# Sequence changes in a minibinder against a Helicobacter DUF493 protein

The target was a DUF493 domain-containing protein from Helicobacter: MHNDYPHTQLEINIKPQIDYPCTWGYRIIGFKKERILEAIESVFGGKAEISPTEHVSSHHKYVAINCSVQVQNDEERLQYFNGLVEQDGILMVL

The starting design was a 94-residue minibinder: MSEKDFLYKYFIKRDSGFSKKGMAFLLLSEAEYQGMSLEEFLKKIAEKGMVRIGDYIFGRVENNEVYPLESKEEKEEVRKVLKRLVDEVIKELQ

In silico complex, binder last:
Amino acid sequence: MHNDYPHTQLEINIKPQIDYPCTWGYRIIGFKKERILEAIESVFGGKAEISPTEHVSSHHKYVAINCSVQVQNDEERLQYFNGLVEQDGILMVL
Amino acid sequence: MSEKDFLYKYFIKRDSGFSKKGMAFLLLSEAEYQGMSLEEFLKKIAEKGMVRIGDYIFGRVENNEVYPLESKEEKEEVRKVLKRLVDEVIKELQ
């Protein structure tokens, strides 16, 4: 079975207003810590603050890493999100 | 009630839409960050009736606002439905 790695599906949602600039957080799910860290470096170029707490699921063998970055507007925030989703080894971006 | 209607009734996301897979990884990863089983975590958030997890707010959504779950019956039903939906996503990952 081909993995069902993440295709972000646009769904109808209720989107709260965001006041820019602000610090925006991402939770990145994948199977290997190193791949997630590489994705963060590739997308943010060192601008992101990576939370020191990472979590490895003992039951499902995934890793979750939180990071945050200053964003100036919707375009930048969504560009970071889409950039992360497109990286190899990323299962989900939250 | 459909899965989509359920998700939109009990979750608000700040950003774009969300999906069953997104909800599942949110709850799984947060349970692990909290150091508890998925079952324990779902019971906790249903009992609280309203919680924020990153960019998501769990609770009864009405008119783009969130209210805590009130009745014991609703809390138990929501907990059970959430468990079922997350289990389905976990099954698909295998």

The binder's second helix lay against the target's strands, meeting hydrophobic Ile29, Leu91, Met92 and Leu94, charged Arg27, and Tyr62 on a neighbouring loop. Binder loops reached the target's Ile14, Pro16, Ile18 and Trp24, as well as Arg77 on a helix. All structures and outcomes here were computed, not measured.

## Variant 1: G17N/S19N/K21Y

Binder loop residues Gly17 and Ser19 had no consistent target contact, while Lys21 in helix 2 rested against target Met92. The variant was expected to be a weaker binder than the start. It could not be placed reliably on the target, so no contacts explained which change mattered.

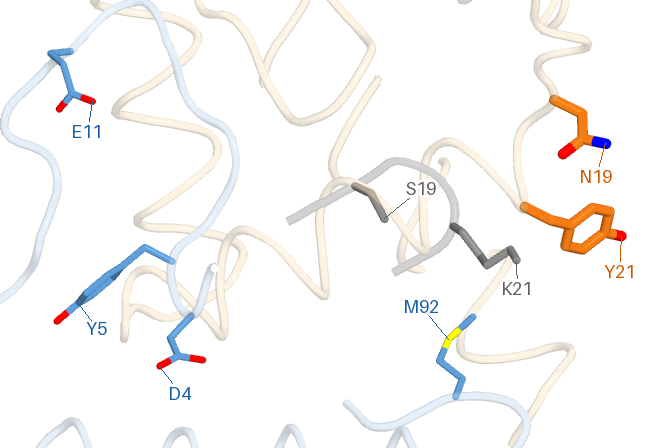
K21Y and S19N near target Asp4, Tyr5, Glu11 and Met92, with old side chains gray, new ones orange and target residues blue. The close-ups each come from a single predicted structure, whose polar contacts are dashed; only those that persist from model to model count as bonds in the text.

## Variant 2: F25H/L28I/E32M

In binder helix 2, Phe25 covered target Ile29, Tyr62, Leu91 and Met92. Leu28 grazed target His60 and Tyr62, and Glu32 hydrogen-bonded to target His55, Ser57 and Tyr62. The prediction was for a weaker binder than the start, with an uncertain pose. Polar histidine may have suited the hydrophobic patch poorly, and methionine could not replace glutamate's side-chain hydrogen bonds.

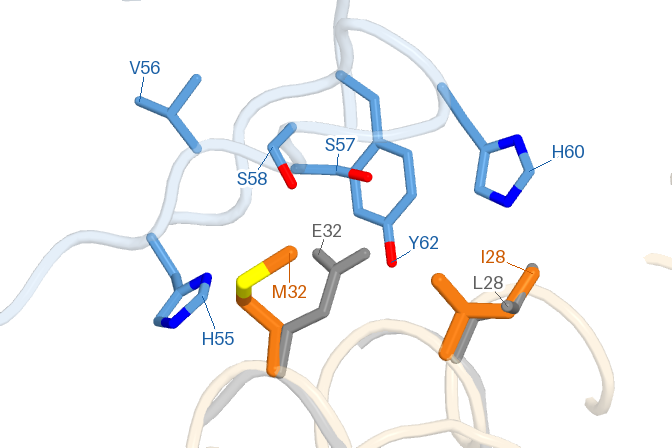
E32M and L28I, overlaid on the earlier pose, near target His55, Ser57, His60 and Tyr62.

## Variant 3: Y33K

Tyr33, further along binder helix 2, lay against target Thr53 and His55. Lysine here was enough to give a weaker expected binder than the start. No dependable pose emerged, but losing the ring's broad packing surface was a plausible cause.

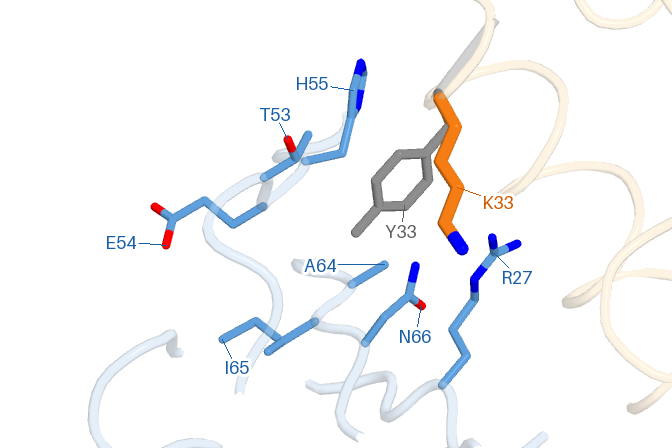
Y33K, overlaid on the earlier pose, near target Arg27, Thr53 and His55.

## Variant 4: S29E/Y33K

The same lysine was paired with a change at Ser29, a helix 2 residue that hydrogen-bonded to target Arg27 and made a backbone hydrogen bond with target Tyr62. This too was expected to bind more weakly than the start, and its placement was unresolved. Glutamate may have been too large for the serine's space, though Y33K alone could account for the result.

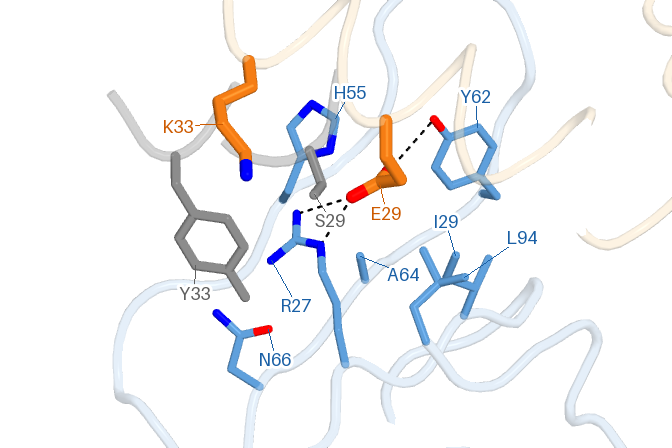
S29E and Y33K near target Arg27, Ile29, His55 and Tyr62.

## Variant 5: S19T/E30S/Q94Y

Glu30 in binder helix 2 formed a salt bridge with target Arg27, whereas Ser19 and the terminal Gln94 had no regular partner. A much weaker binder was predicted, so the start remained the current lead. Losing the charge pair was the likeliest reason, but there was no reliable pose and E30S was never tried alone.

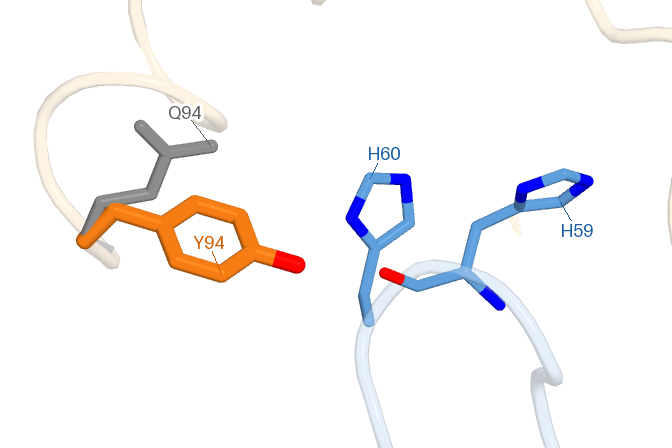
Q94Y, overlaid on the earlier pose, near target His59 and His60.

## Variant 6: I12V/E65K

The binder's Ile12, in strand 1, only brushed target Ile14, and its Glu65, in strand 5, made no lasting contact. This pair was expected to give a stronger binder and became the current lead.

The pose shifted. Binder Val12 now packed against target Ile14, Lys65 formed a salt bridge with target Glu11, and binder Tyr56 reached target Leu94. Reversing the charge near an acidic residue probably helped, although the valine may also have contributed.

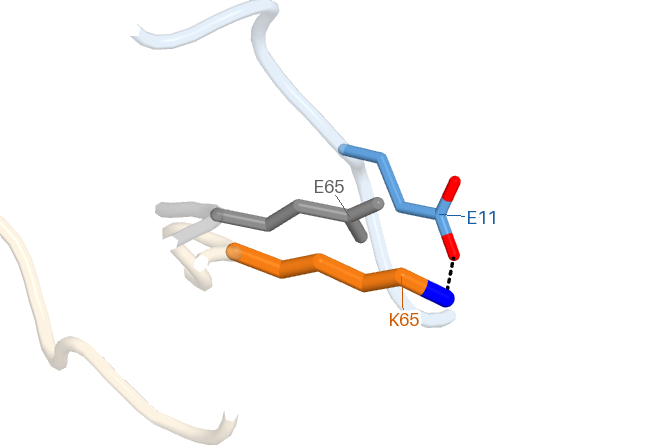
E65K beside target Glu11, with the old binder overlaid on the new pose.

## Variant 7: D15W/S19W

In the current lead, loop residue Asp15 made a salt bridge with target Arg77 and touched target Leu78, while Ser19 skimmed target Met92. With tryptophan at both positions, the design was expected to be a far weaker binder. No trustworthy pose was found. The missing negative charge, the added bulk or both could have been responsible.

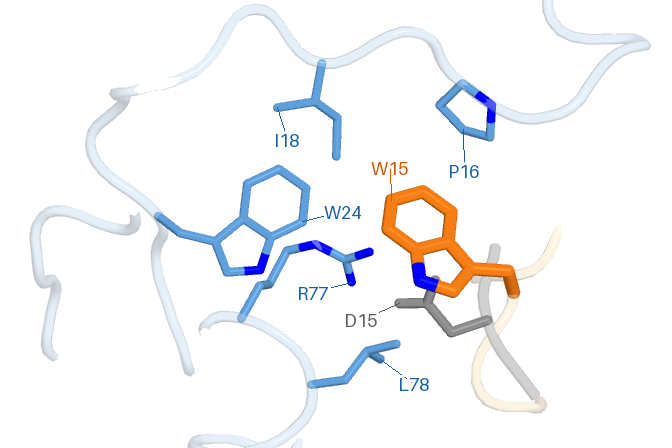
D15W near target Pro16, Trp24, Arg77 and Leu78.

## Variant 8: K65Y

Binder Lys65 both packed against target Glu11 and paired with its charge. Predicted binding was weaker with tyrosine, so lysine stayed.

The ring still touched Glu11 but could not form the salt bridge, which suggested that charge mattered here. Elsewhere, binder Met50 lost target Leu10, and new packing by binder Arg52 and Ile57 against target Tyr5 apparently did not compensate.

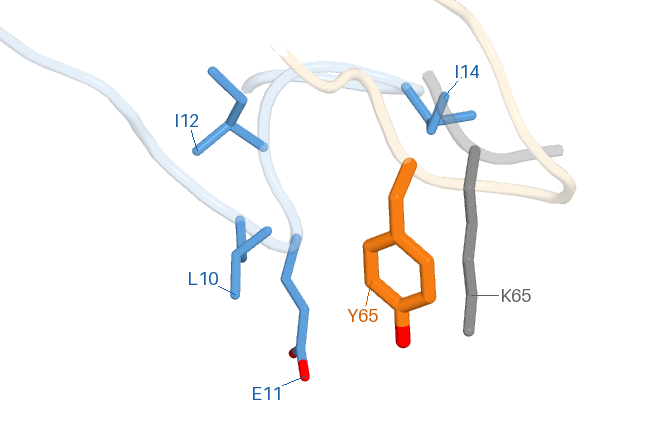
K65Y near target Leu10, Glu11, Ile12 and Ile14.

## Variant 9: M50Y

Met50, in a binder loop, sat against target Leu10 and Ile12. The tyrosine variant was expected to be a stronger binder and took over as the current lead. Tyr50 kept only the contact with target Ile12, so the contacts did not explain the gain.

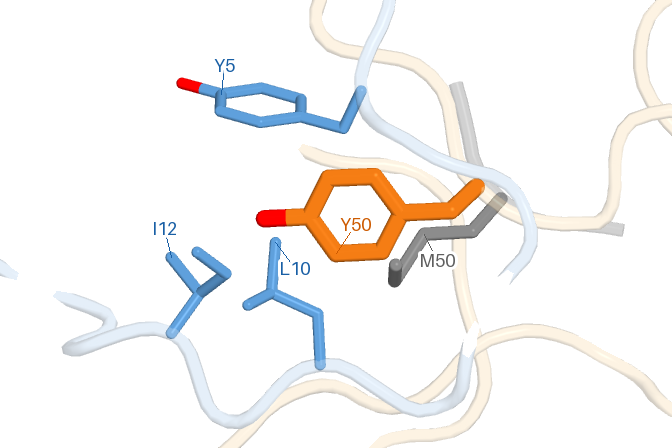
M50Y near target Tyr5, Leu10 and Ile12.

## Variant 10: K21T/K48S/N64L

Binder Lys21 leaned on target Leu91 and Met92, Lys48 in helix 3 had no stable contact, and loop residue Asn64 touched target Ile14. Expected binding was about the same, and the changes were not kept.

Thr21 retained target Met92, Leu64 lightly brushed target Ile12 through Ile14, and binder Glu32 lost its hydrogen bond to target Ser57. Either these differences mattered little or their effects offset one another.

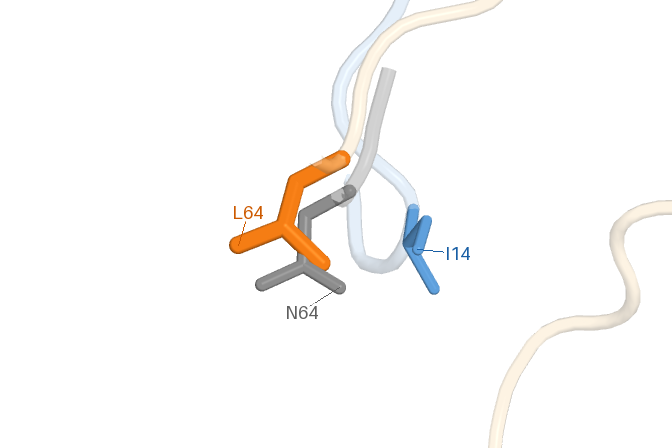
N64L beside target Ile14.

## Variant 11: R14Q/V51T/P68Y

Binder loop residue Arg14 packed against target Lys15 and Ile18 and hydrogen-bonded to the backbone of target Pro16, despite lying near the like charge of target Arg77. Val51 in strand 2 had no steady partner, and loop residue Pro68 touched target Gln9. The combination was expected to be a weaker binder than the current lead.

Gln14 touched only target Pro16, while Tyr68 met target Thr8 and Leu10. Binder Tyr50 gained target Leu10, but Glu32 came away from target Ser57. Arginine's reach may have been worth its charge repulsion, though its effect was not isolated.

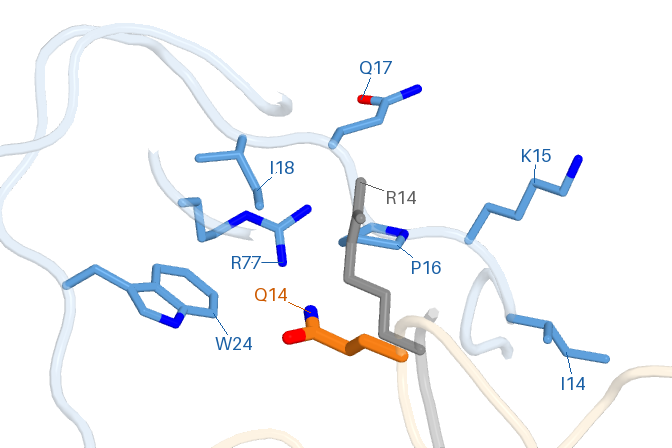
R14Q near target Lys15, Pro16, Ile18 and Arg77.

## Variant 12: D5E/Y33K/K48I

Of these binder positions, only Tyr33 had a consistent contact, with target His55; Asp5 in helix 1 and Lys48 had none. The result was a much weaker predicted binder with no settled pose. That agreed with Y33K alone, although the other changes may have added to the loss.

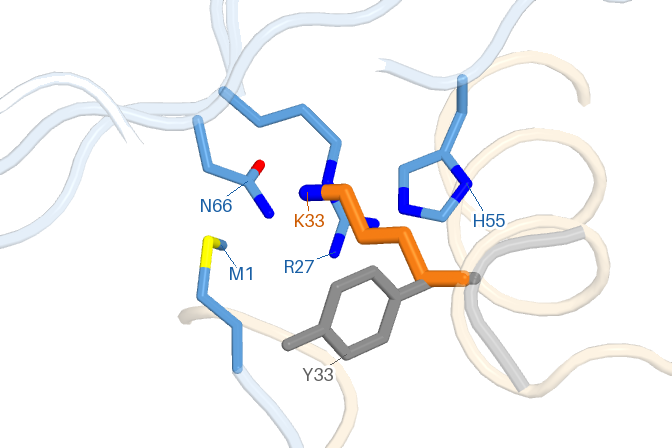
Y33K, overlaid on the earlier pose, near target Met1, Arg27, His55 and Asn66.

## Variant 13: Y33T/K65L

These changes replaced the binder's ring against target His55 and its charge partner for target Glu11. The variant was expected to bind more weakly than the current lead.

Thr33 only grazed target Arg27 and His55, as Leu65 did target Gln9, Glu11 and Ile12. Binder Glu32 also lost its hydrogen bond to target Ser57, and Asn64 left target Ile14. Both replacements were plausibly costly, given the earlier single changes at these positions.

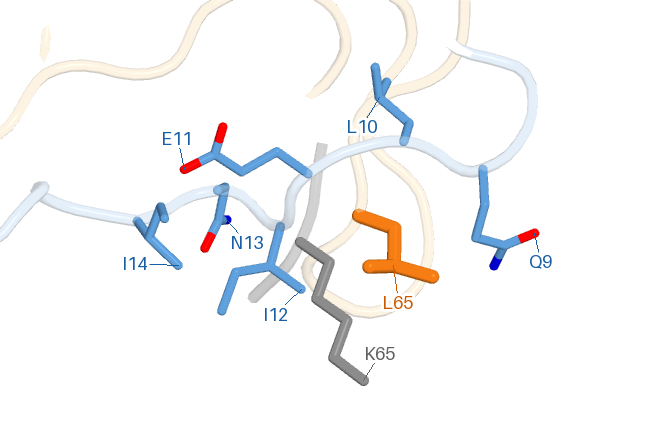
K65L near target Gln9, Glu11, Ile12 and Asn13.

## Variant 14: Y50M/N64V/I90F

Binder Tyr50, here returned to methionine, had touched target Ile12. Asn64 lay against target Ile14, and Ile90 in helix 4 against target His60. Together the changes were expected to make a stronger binder, and all were carried into the current lead.

Met50 packed against target Glu11 and Ile12, Val64 added a backbone-to-backbone hydrogen bond with target Ile14, and Phe90 spanned target His60 and Tyr62. Binder Ser29 also gained packing with target Tyr62, and Ile57 with target Ile12 and Ile14. Valine's preference for an extended backbone and phenylalanine's larger surface may both have helped, but no change could be credited alone.

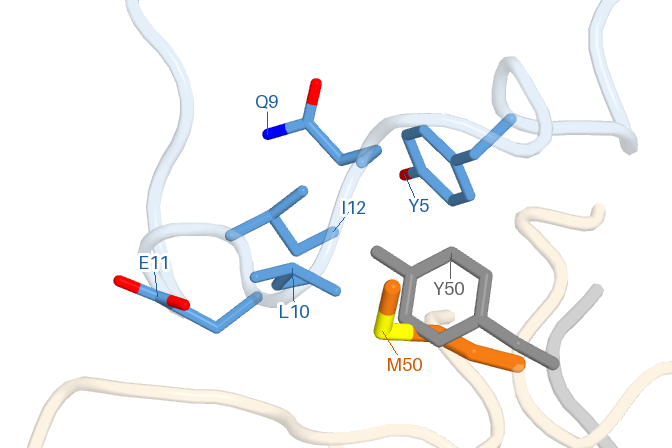
Y50M near target Tyr5, Leu10, Glu11 and Ile12.

## Variant 15: F25A/S29E/K48Y

Binder Phe25 still covered the hydrophobic patch, Ser29 engaged target Arg27 and Tyr62, and Lys48 now formed a salt bridge with target Asp4. A far weaker binder was expected from this set, which could not be positioned with confidence. Alanine probably left the patch uncovered, while crowding by glutamate and the lost charge pair may have compounded it.

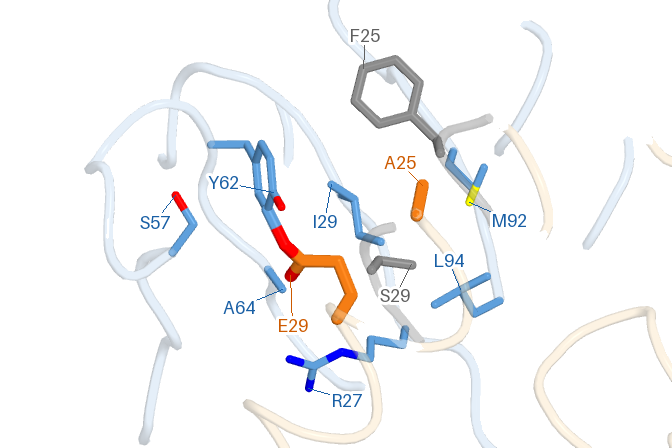
S29E and F25A near target Arg27, Ile29, Tyr62 and Met92.

## Variant 16: D15S

Binder Asp15 still paired with target Arg77 and rested against target Leu78. Serine alone was expected to make the current lead a much weaker binder.

Ser15 scarcely reached Arg77. Next to it, binder Arg14 exchanged its contacts with target Lys15, Ile18 and the Pro16 backbone for simple packing against Pro16. Binder Asp55 gained target Trp24 and Lys65 regained its salt bridge to target Glu11, without making up the loss. The aspartate's charge probably anchored this loop.

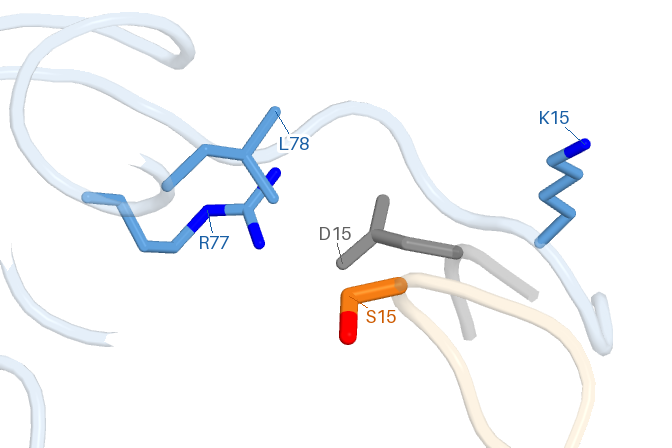
D15S near target Lys15, Arg77 and Leu78.

## The final design: I12V/N64V/E65K/I90F

Variant 14 was the best overall and was expected to be a far stronger binder than the start: MSEKDFLYKYFVKRDSGFSKKGMAFLLLSEAEYQGMSLEEFLKKIAEKGMVRIGDYIFGRVENVKVYPLESKEEKEEVRKVLKRLVDEVFKELQ

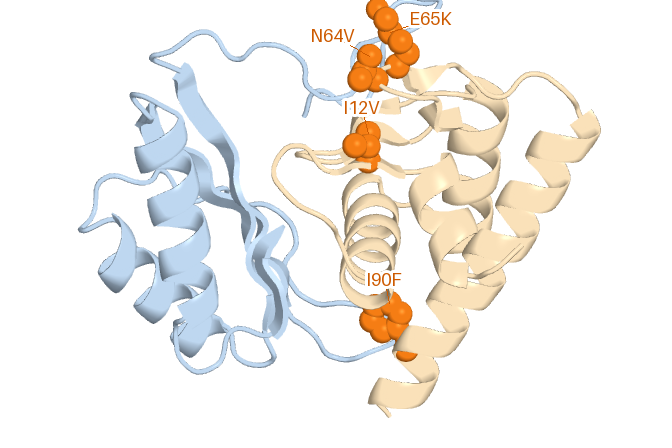
The final complex, with the target pale blue, the binder pale orange and side chains that differ from the start as orange spheres.

## What this target wants from a binder

The predictions favored an acidic residue at binder position 15, facing target Arg77, and this was the clearest lesson from a single change. Along binder helix 2, they favored aromatic Phe25 on the hydrophobic patch, small Ser29 and acidic Glu30 at target Arg27, and Glu32 hydrogen-bonding to target Ser57 and Tyr62, although that evidence came from combined changes. Tyrosine was preferred at binder position 33, even though it made no steady contact in the final model.

The best prediction also held the target's N-terminal stretch. Hydrophobic binder residues Val12, Met50, Ile57, Val64 and Val66 gathered around target Ile12 and Ile14, with Val64 and Val66 pairing backbone to backbone. Lysine was favored at binder position 65 beside target Glu11, though in the final model it packed there and hydrogen-bonded to target Asn13 without the salt bridge. Binder Phe90 supplied an aromatic surface for target His60 and Tyr62.

The predictions disfavored designs that removed the acids facing the target's arginines, made binder position 25 small or polar, put glutamate at 29, or gave up the ring at 33.